Nanobody variants against an archaeal CoA-binding domain-containing protein

The target was a CoA-binding domain-containing protein from Archaea.

Target sequence: MQKTIAVIGASADRQKFGNKAVRAYKEKGWKVFPVNLKEKEIEGLKCYASILDLPGKPDRVSVYLPPTVTLSLIPELRKAKVKEVILNPGAESDELIAALKKKGIKPIMICSIRAIGVDPDAM

Starting nanobody, numbered sequentially along the chain: EVQLVESGGGLVQPGRSLTLSCAASGFTFILYQMGWYRQAPGKQRELVAAILRSSAYYADSVKGRFTISRDNAKNSIYLQMNSLRPEDTALYYCAAVEYGRNEQYWGQGTQVTVSS

Predicted structure:
């Protein structure tokens, strides 16, 4: 069964980690849902404006946004019934971690690219 | 040039209400998360409320008393502050950050003083 990932803060810029994550997960056989307000398509994949627009609940949610931006998205994460989020390096803050926990969302502070055995520098 | 201009601060008695406004220019407003921060003397600046499109976040200390809103036609955000307490006394800053970017822009701030 194919695993699914939402990449919140995905980027069309191939130098950004939000783009590298899309490419890395595609190469590893995941179904990838890029999420970005500004883009219609990223790396040949339909890009969604919100996690609420996804065709199904993703198995993994990975965040590449500034922490203050992610704070304003917590209501959407709750409505989508997201239980865990990966906060990649630079996407975490003490305030965000506390706010997520308070809303019953487990923050995981890791690099989501390395989590599937991929070196981000190779992407 | 990015500009954020706050207004509406002042001296009010505890329990009263006040509305802050922030007018923004120099960027594509809908693509930005807008927010209000505050800083009391001798304290760290703290996030009060933030809004991205129609989704809002509130600090626990203001939840239920403050409401952030945005008017995209006027490139403006507002902070409706009800049931004000002396602890709300601070310099209030409007802030903007583009979705997916780290750079954050700040206004000069508007003073809110809640005192008898």
């Amino acid at each position: 069964m194919q695993k699914t990932i939402a990449v919140i803060g995905a980027s069309a810029d191939r130098q950004k980690f939000g783009n590298k994550a899309v490419r890395a997960y595609k190469e590893k056989g995941w179904k990838v849902f890029p999420v970005n307000l500004k883009e219609k398509e990223i790396e040949g994949l339909k890009c969604y404006a919100s996690i609420l627009d996804l065709p199904g609940k993703p198995d993994r949610v990975s965040v590449y946004l500034p922490p203050t931006v992610t704070l304003s998205l917590i209501p959407e994460l709750r409505k989508a019934k997201v239980k865990e989020v990966i906060l990649n390096p630079g996407a975490e803050s003490d305030e965000l971690i506390a706010a997520l926990k308070k809303k019953g969302i487990k923050p995981i502070m890791i690099c989501s690219i390395r989590a599937i055995g991929v070196d981000p520098d190779a992407m | 040039e990015v500009q954020l201009v706050e207004s509406g601060g002042g001296l009010v008695q505890p329990g009263r209400s006040l509305t802050l406004s922030c007018a923004a220019s120099g960027f594509t407003f809908i693509l930005y998360q807008m927010g209000w921060y505050r800083q009391a003397p001798g304290k760290q600046r703290e996030l009060v409320a933030a809004i991205l499109r129609s989704s809002a976040y509130y600090a626990d200390s203001v939840k239920g008393r403050f409401t952030i809103s945005r008017d995209n036609a006027k490139n403006s955000i507002y902070l409706q502050m009800n049931s004000l307490r002396p602890e709300d006394t601070a310099l209030y800053y409007c802030a903007a950050v583009e979705y997916g970017r780290n750079e954050q822009y700040w206004g000069q701030g508007t003073q809110v003083t809640v005192s008898s």

All structures and binding outcomes described here were predicted by computation, not measured.

Trial 1. The predicted result of Y99→F, in the binder's CDR3, was poorer binding than in the starting design. Y99 had rested against target G9, N36, L37, L65 and V69, whereas the variant could not be placed reliably on the target. The mutation removed only a hydroxyl group, and the contacts did not explain why that mattered in this background.

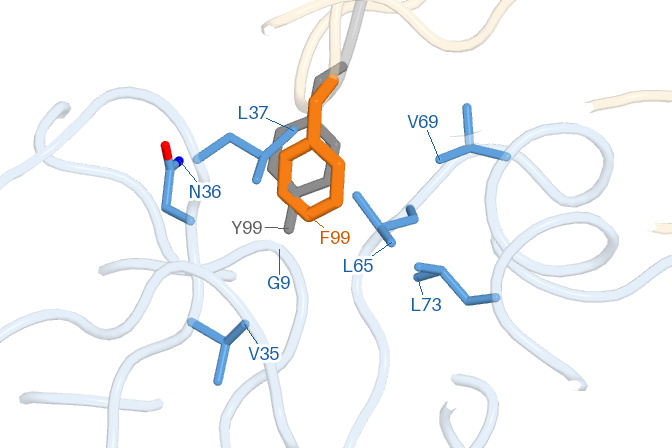
Y99→F is shown with the old side chain in gray, the new one in orange, and target residues including N36, L37, L65 and V69 in blue. These views use one predicted model apiece and draw its polar contacts as dashes; the text counts only contacts that most of the models share.

Trial 2. For Q33→Y, in CDR1, modelled binding was lower. Q33 had lain against target V69 and formed hydrogen bonds to its backbone and to target S72. No dependable binding arrangement emerged with tyrosine, possibly because a bulky ring could not reproduce the amide's hydrogen bonds to this helix.

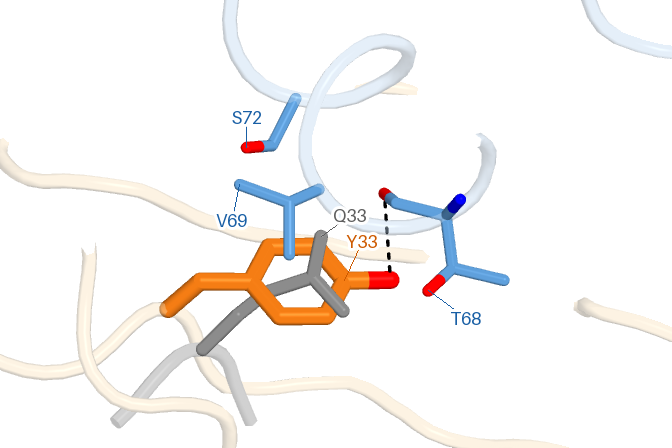
Q33→Y is shown with target T68, V69 and S72.

Trial 3. The Y99→H variant was built from the starting design and was predicted to be the weaker binder. Its position on the target was uncertain. Histidine is smaller and more polar than tyrosine, and probably suited the nonpolar side chains of target L37, L65 and V69 less well.

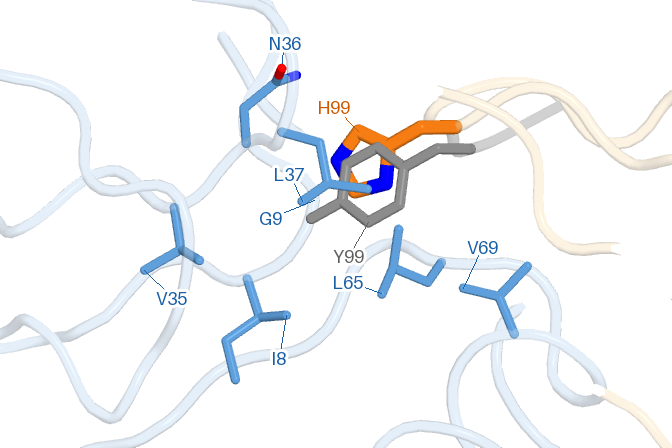
Y99→H is shown among target residues including G9, N36, L37, L65 and V69.

Trial 4. With A56→I, in CDR2, affinity was expected to decrease. A56 had only grazed target S72 and P75, and the variant gave no well-defined complex. A larger, branched side chain may have been hard to accommodate there, although no new contacts were available to confirm this.

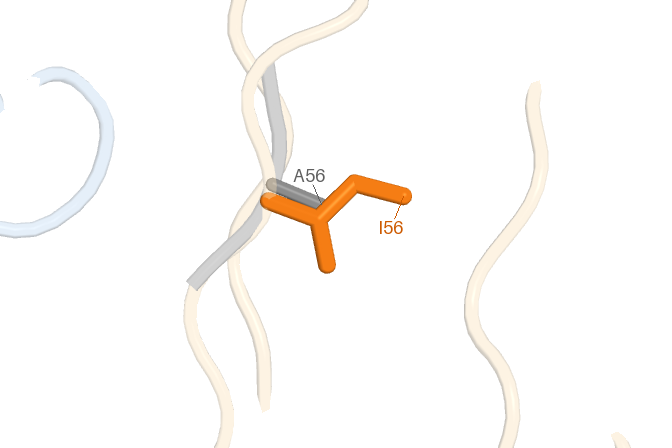
A56→I is shown with no target residue near enough to be drawn.

Trial 5. For predicted binding, S55→G in CDR2 was harmful. S55 had formed a hydrogen bond to the backbone of target S72, and the glycine variant had no reliable placement. Loss of the serine hydroxyl was a plausible cause, perhaps compounded by a more flexible loop.

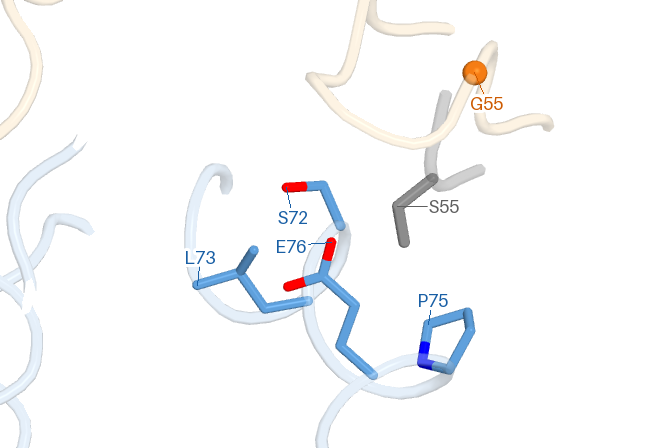
S55→G is shown with target S72, L73, P75 and E76.

Trial 6. The computed affinity of the S55→V variant came out behind that of the starting design. How it would sit on the target was unclear. Valine is fairly small but has no hydroxyl, which suggested that the hydrogen bond to target S72 mattered more than compactness alone. The starting design remained the best design so far.

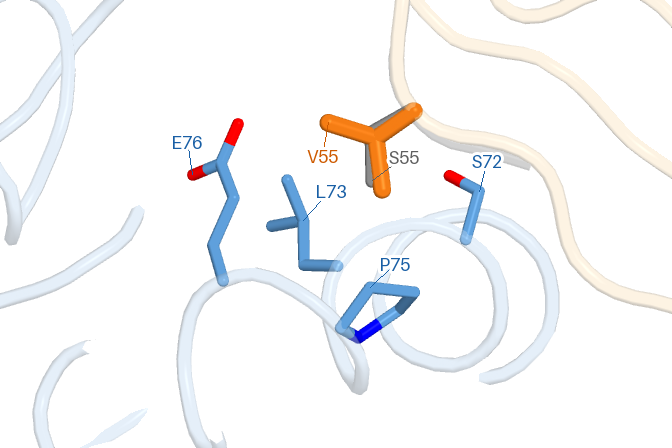
S55→V is shown overlaid on the earlier design's pose, beside target S72, L73, P75 and E76.

Trial 7. The predicted result of N102→W, in CDR3, was greatly improved binding. N102 had merely brushed target P66. Tryptophan lay across target Y64, L65, P66 and G90 and formed a hydrogen bond to the G90 backbone. Its broad indole ring probably buried loop surface that asparagine had left uncovered, outweighing a lost contact between binder L47 and target E95. The mutation was carried forward.

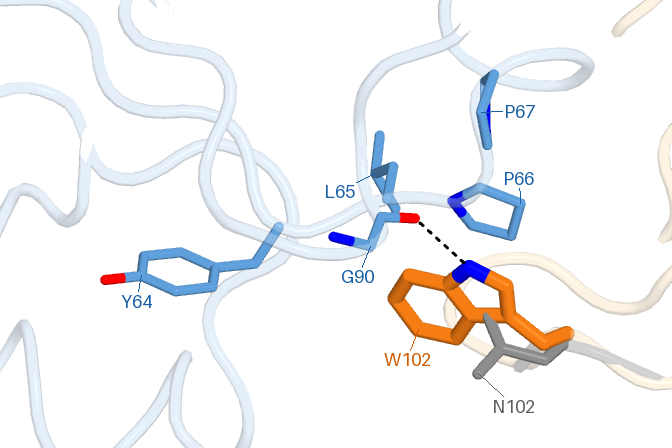
N102→W is shown with target Y64, L65, P66, P67 and G90.

Trial 8. For S55→L, modelled binding was lower than in the best design so far, which now carried W102. Leucine leaned on target E76 but gave up the hydrogen bond to the backbone of target S72. A nonpolar contact with an acidic residue was apparently a poor exchange for that bond, and serine was retained.

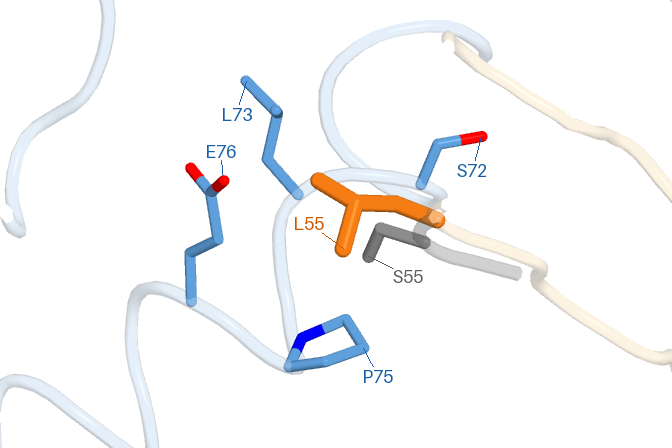
S55→L is shown with target S72, L73, P75 and E76.

Trial 9. The R101→G variant, altered in CDR3, was built from the best design so far and was predicted to be the stronger binder. R101 had held a positive charge near target K16 and K38, which are also positive. Glycine made only marginal contact with target P66, so the gain probably came from relief of charge repulsion. Binder W102 lost its hydrogen bond to target G90, suggesting that this bond was dispensable. G101 was carried forward with W102.

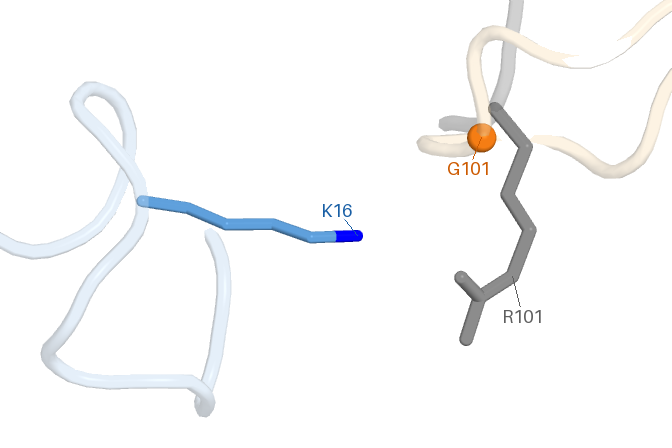
R101→G is shown with target K16.

Trial 10. With W102→R, affinity was expected to decrease sharply. Tryptophan had covered target L65, P66 and G90, whereas arginine held no consistent contact with the target. Binder Y57 also lost its contact with target E95. Together with the earlier result for asparagine, this suggested that the site favored a broad, largely nonpolar ring over a polar or charged side chain. W102 was kept.

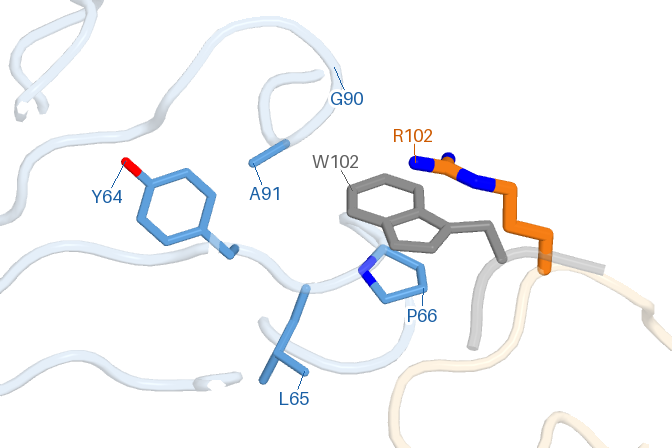
W102→R is shown with target Y64, L65, P66, G90 and A91.

Trial 11. For predicted binding, S55→R was harmful. Arginine reached target E76 and formed a salt bridge with it, but the hydrogen bond to target S72 disappeared. So did the contacts of binder L52 with target L73 and of binder Y57 with target E95. The new charge pair apparently could not make up for the disturbed fit around CDR2, and S55 again stayed.

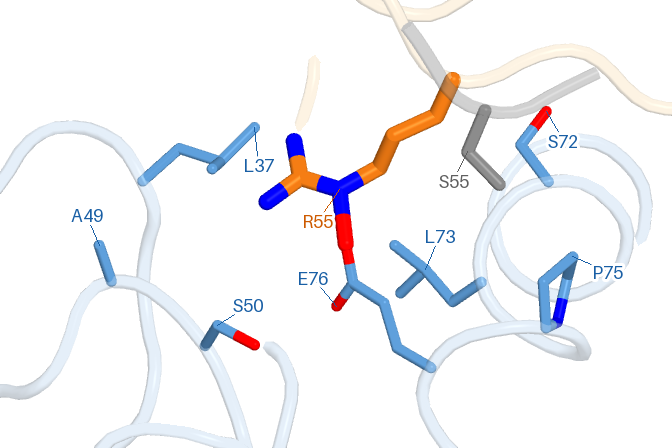
S55→R is shown among target residues including S72, L73, P75 and E76.

Trial 12. The computed affinity of the Y99→G variant came out behind that of the best design so far. Tyrosine had nestled against target N36, L37, L65 and V69, while glycine only skimmed L65 and V69. Among other shifts, binder L52 lost contact with target L37, and binder L47 and V97 gained contacts with target T68 and V69, respectively. These gains seemed insufficient to replace the ring, and the mutation was dropped.

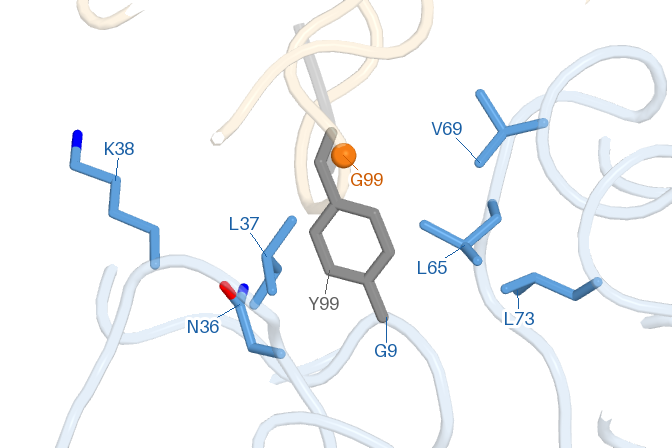
Y99→G is shown among target residues including N36, L37, L65 and V69.

Trial 13. The predicted result of E98→S, in CDR3, was much poorer binding. E98 had formed a salt bridge with target K38, whereas serine made only glancing contact with target P66 and V69. Binder L47 and V97 again picked up contacts with target T68 and V69, without rescuing the variant. The size of the loss suggested that the charge pair was an important anchor, and E98 was retained.

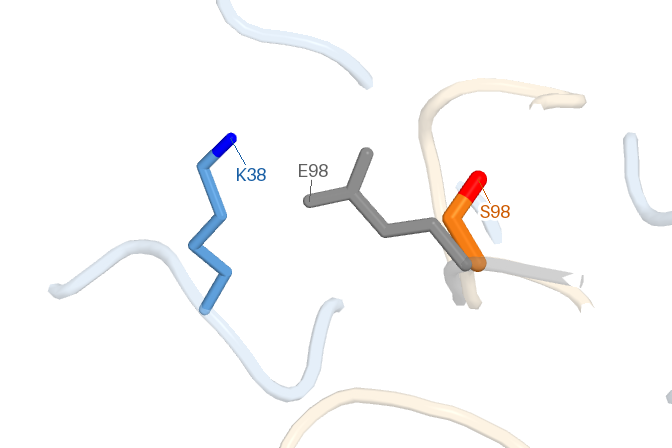
E98→S is shown with target K38.

Trial 14. For Y99→F, now made alongside G101 and W102, modelled binding was higher. Phenylalanine kept the contacts with target N36, L37, L65 and V69 and added one with L73, consistent with a mostly nonpolar site that did not need the hydroxyl. The same mutation had been unfavorable in trial 1. The intervening CDR3 mutations may have secured the interface enough for this small change to help, although the contacts did not establish that. F99 was carried forward.

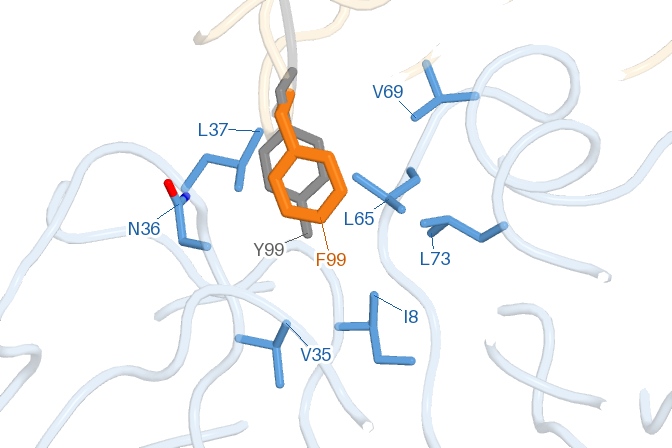
Y99→F is shown among target residues including N36, L37, L65, V69 and L73.

Trial 15. The I30→F variant, altered in CDR1, was built from the best design so far and was predicted to bind about equally well. Both side chains had only slight contact with target L37. The position appeared to lie at the rim of the interface, where a larger nonpolar group added little, and I30 was kept.

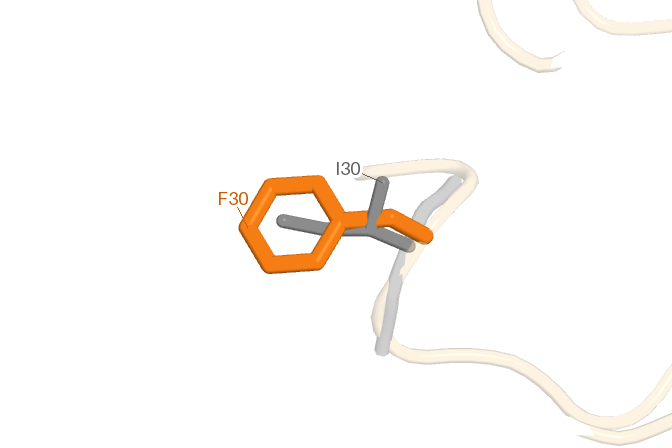
I30→F is shown with no target residue near enough to be drawn.

Trial 16. With F99→E, affinity was expected to decrease. Glutamate stayed against target L37 and formed a hydrogen bond to its backbone, but lost the ring's contacts with target N36, L65, V69 and L73. Binder R53 also lost its hydrogen bond to the backbone of target A49. A carboxylate was probably ill suited to this largely nonpolar site, and F99 was retained.

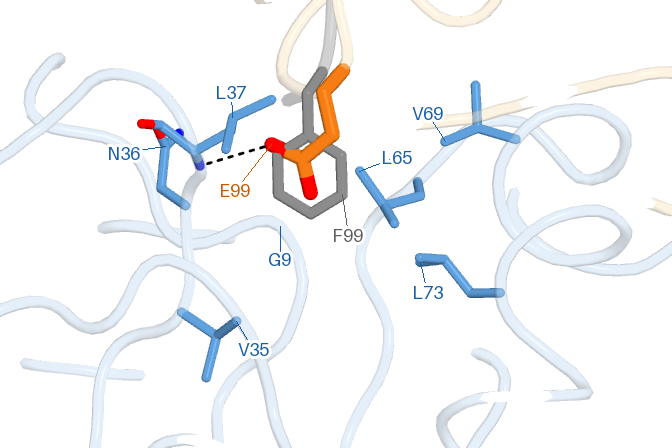
F99→E is shown among target residues including N36, L37, L65, V69 and L73.

The best design overall came from trial 14. It combined Y99→F, R101→G and N102→W, and was predicted to bind far better than the starting design.

Final sequence: EVQLVESGGGLVQPGRSLTLSCAASGFTFILYQMGWYRQAPGKQRELVAAILRSSAYYADSVKGRFTISRDNAKNSIYLQMNSLRPEDTALYYCAAVEFGGWEQYWGQGTQVTVSS

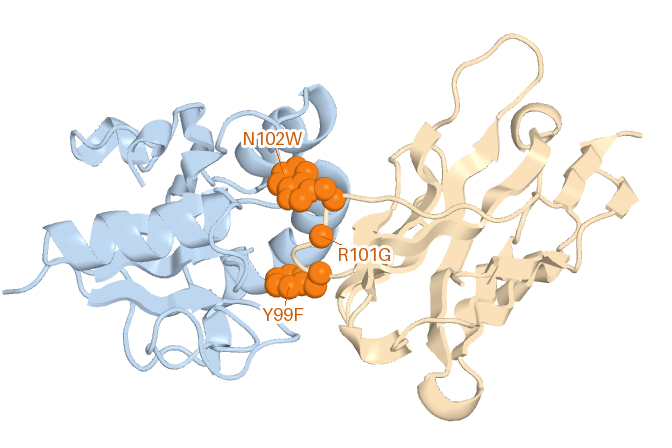
The whole final complex is shown with the target in pale blue, the binder in pale orange, and the side chains that differ from the start as orange spheres.

Against this target, the predictions favored a CDR3 with two aromatic side chains and an acidic anchor. Binder F99 lay against the nonpolar patch formed by target L37, L65, V69 and L73, while binder W102 covered target Y64, L65, P66, G90 and A91. Binder E98 paired with target K38, and glycine was preferred to arginine at binder position 101, near target K16 and K38. Phenylalanine outperformed tyrosine at position 99 only when G101 and W102 were present.

Outside CDR3, the predictions favored keeping the polar binder residues Q33 and S55, which formed hydrogen bonds to the target helix around S72. The final model also paired binder R53 with target E76, binder Y57 with target L71 and E95, and binder framework residue D60 with target K102, although no mutation tested those positions.

The predictions disfavored glycine, histidine or glutamate at binder position 99, loss of the acid at 98, and arginine at 101 or 102. They also disfavored the bulkier residues tried at 33 and 56 and every tested replacement of S55, even one that added a salt bridge.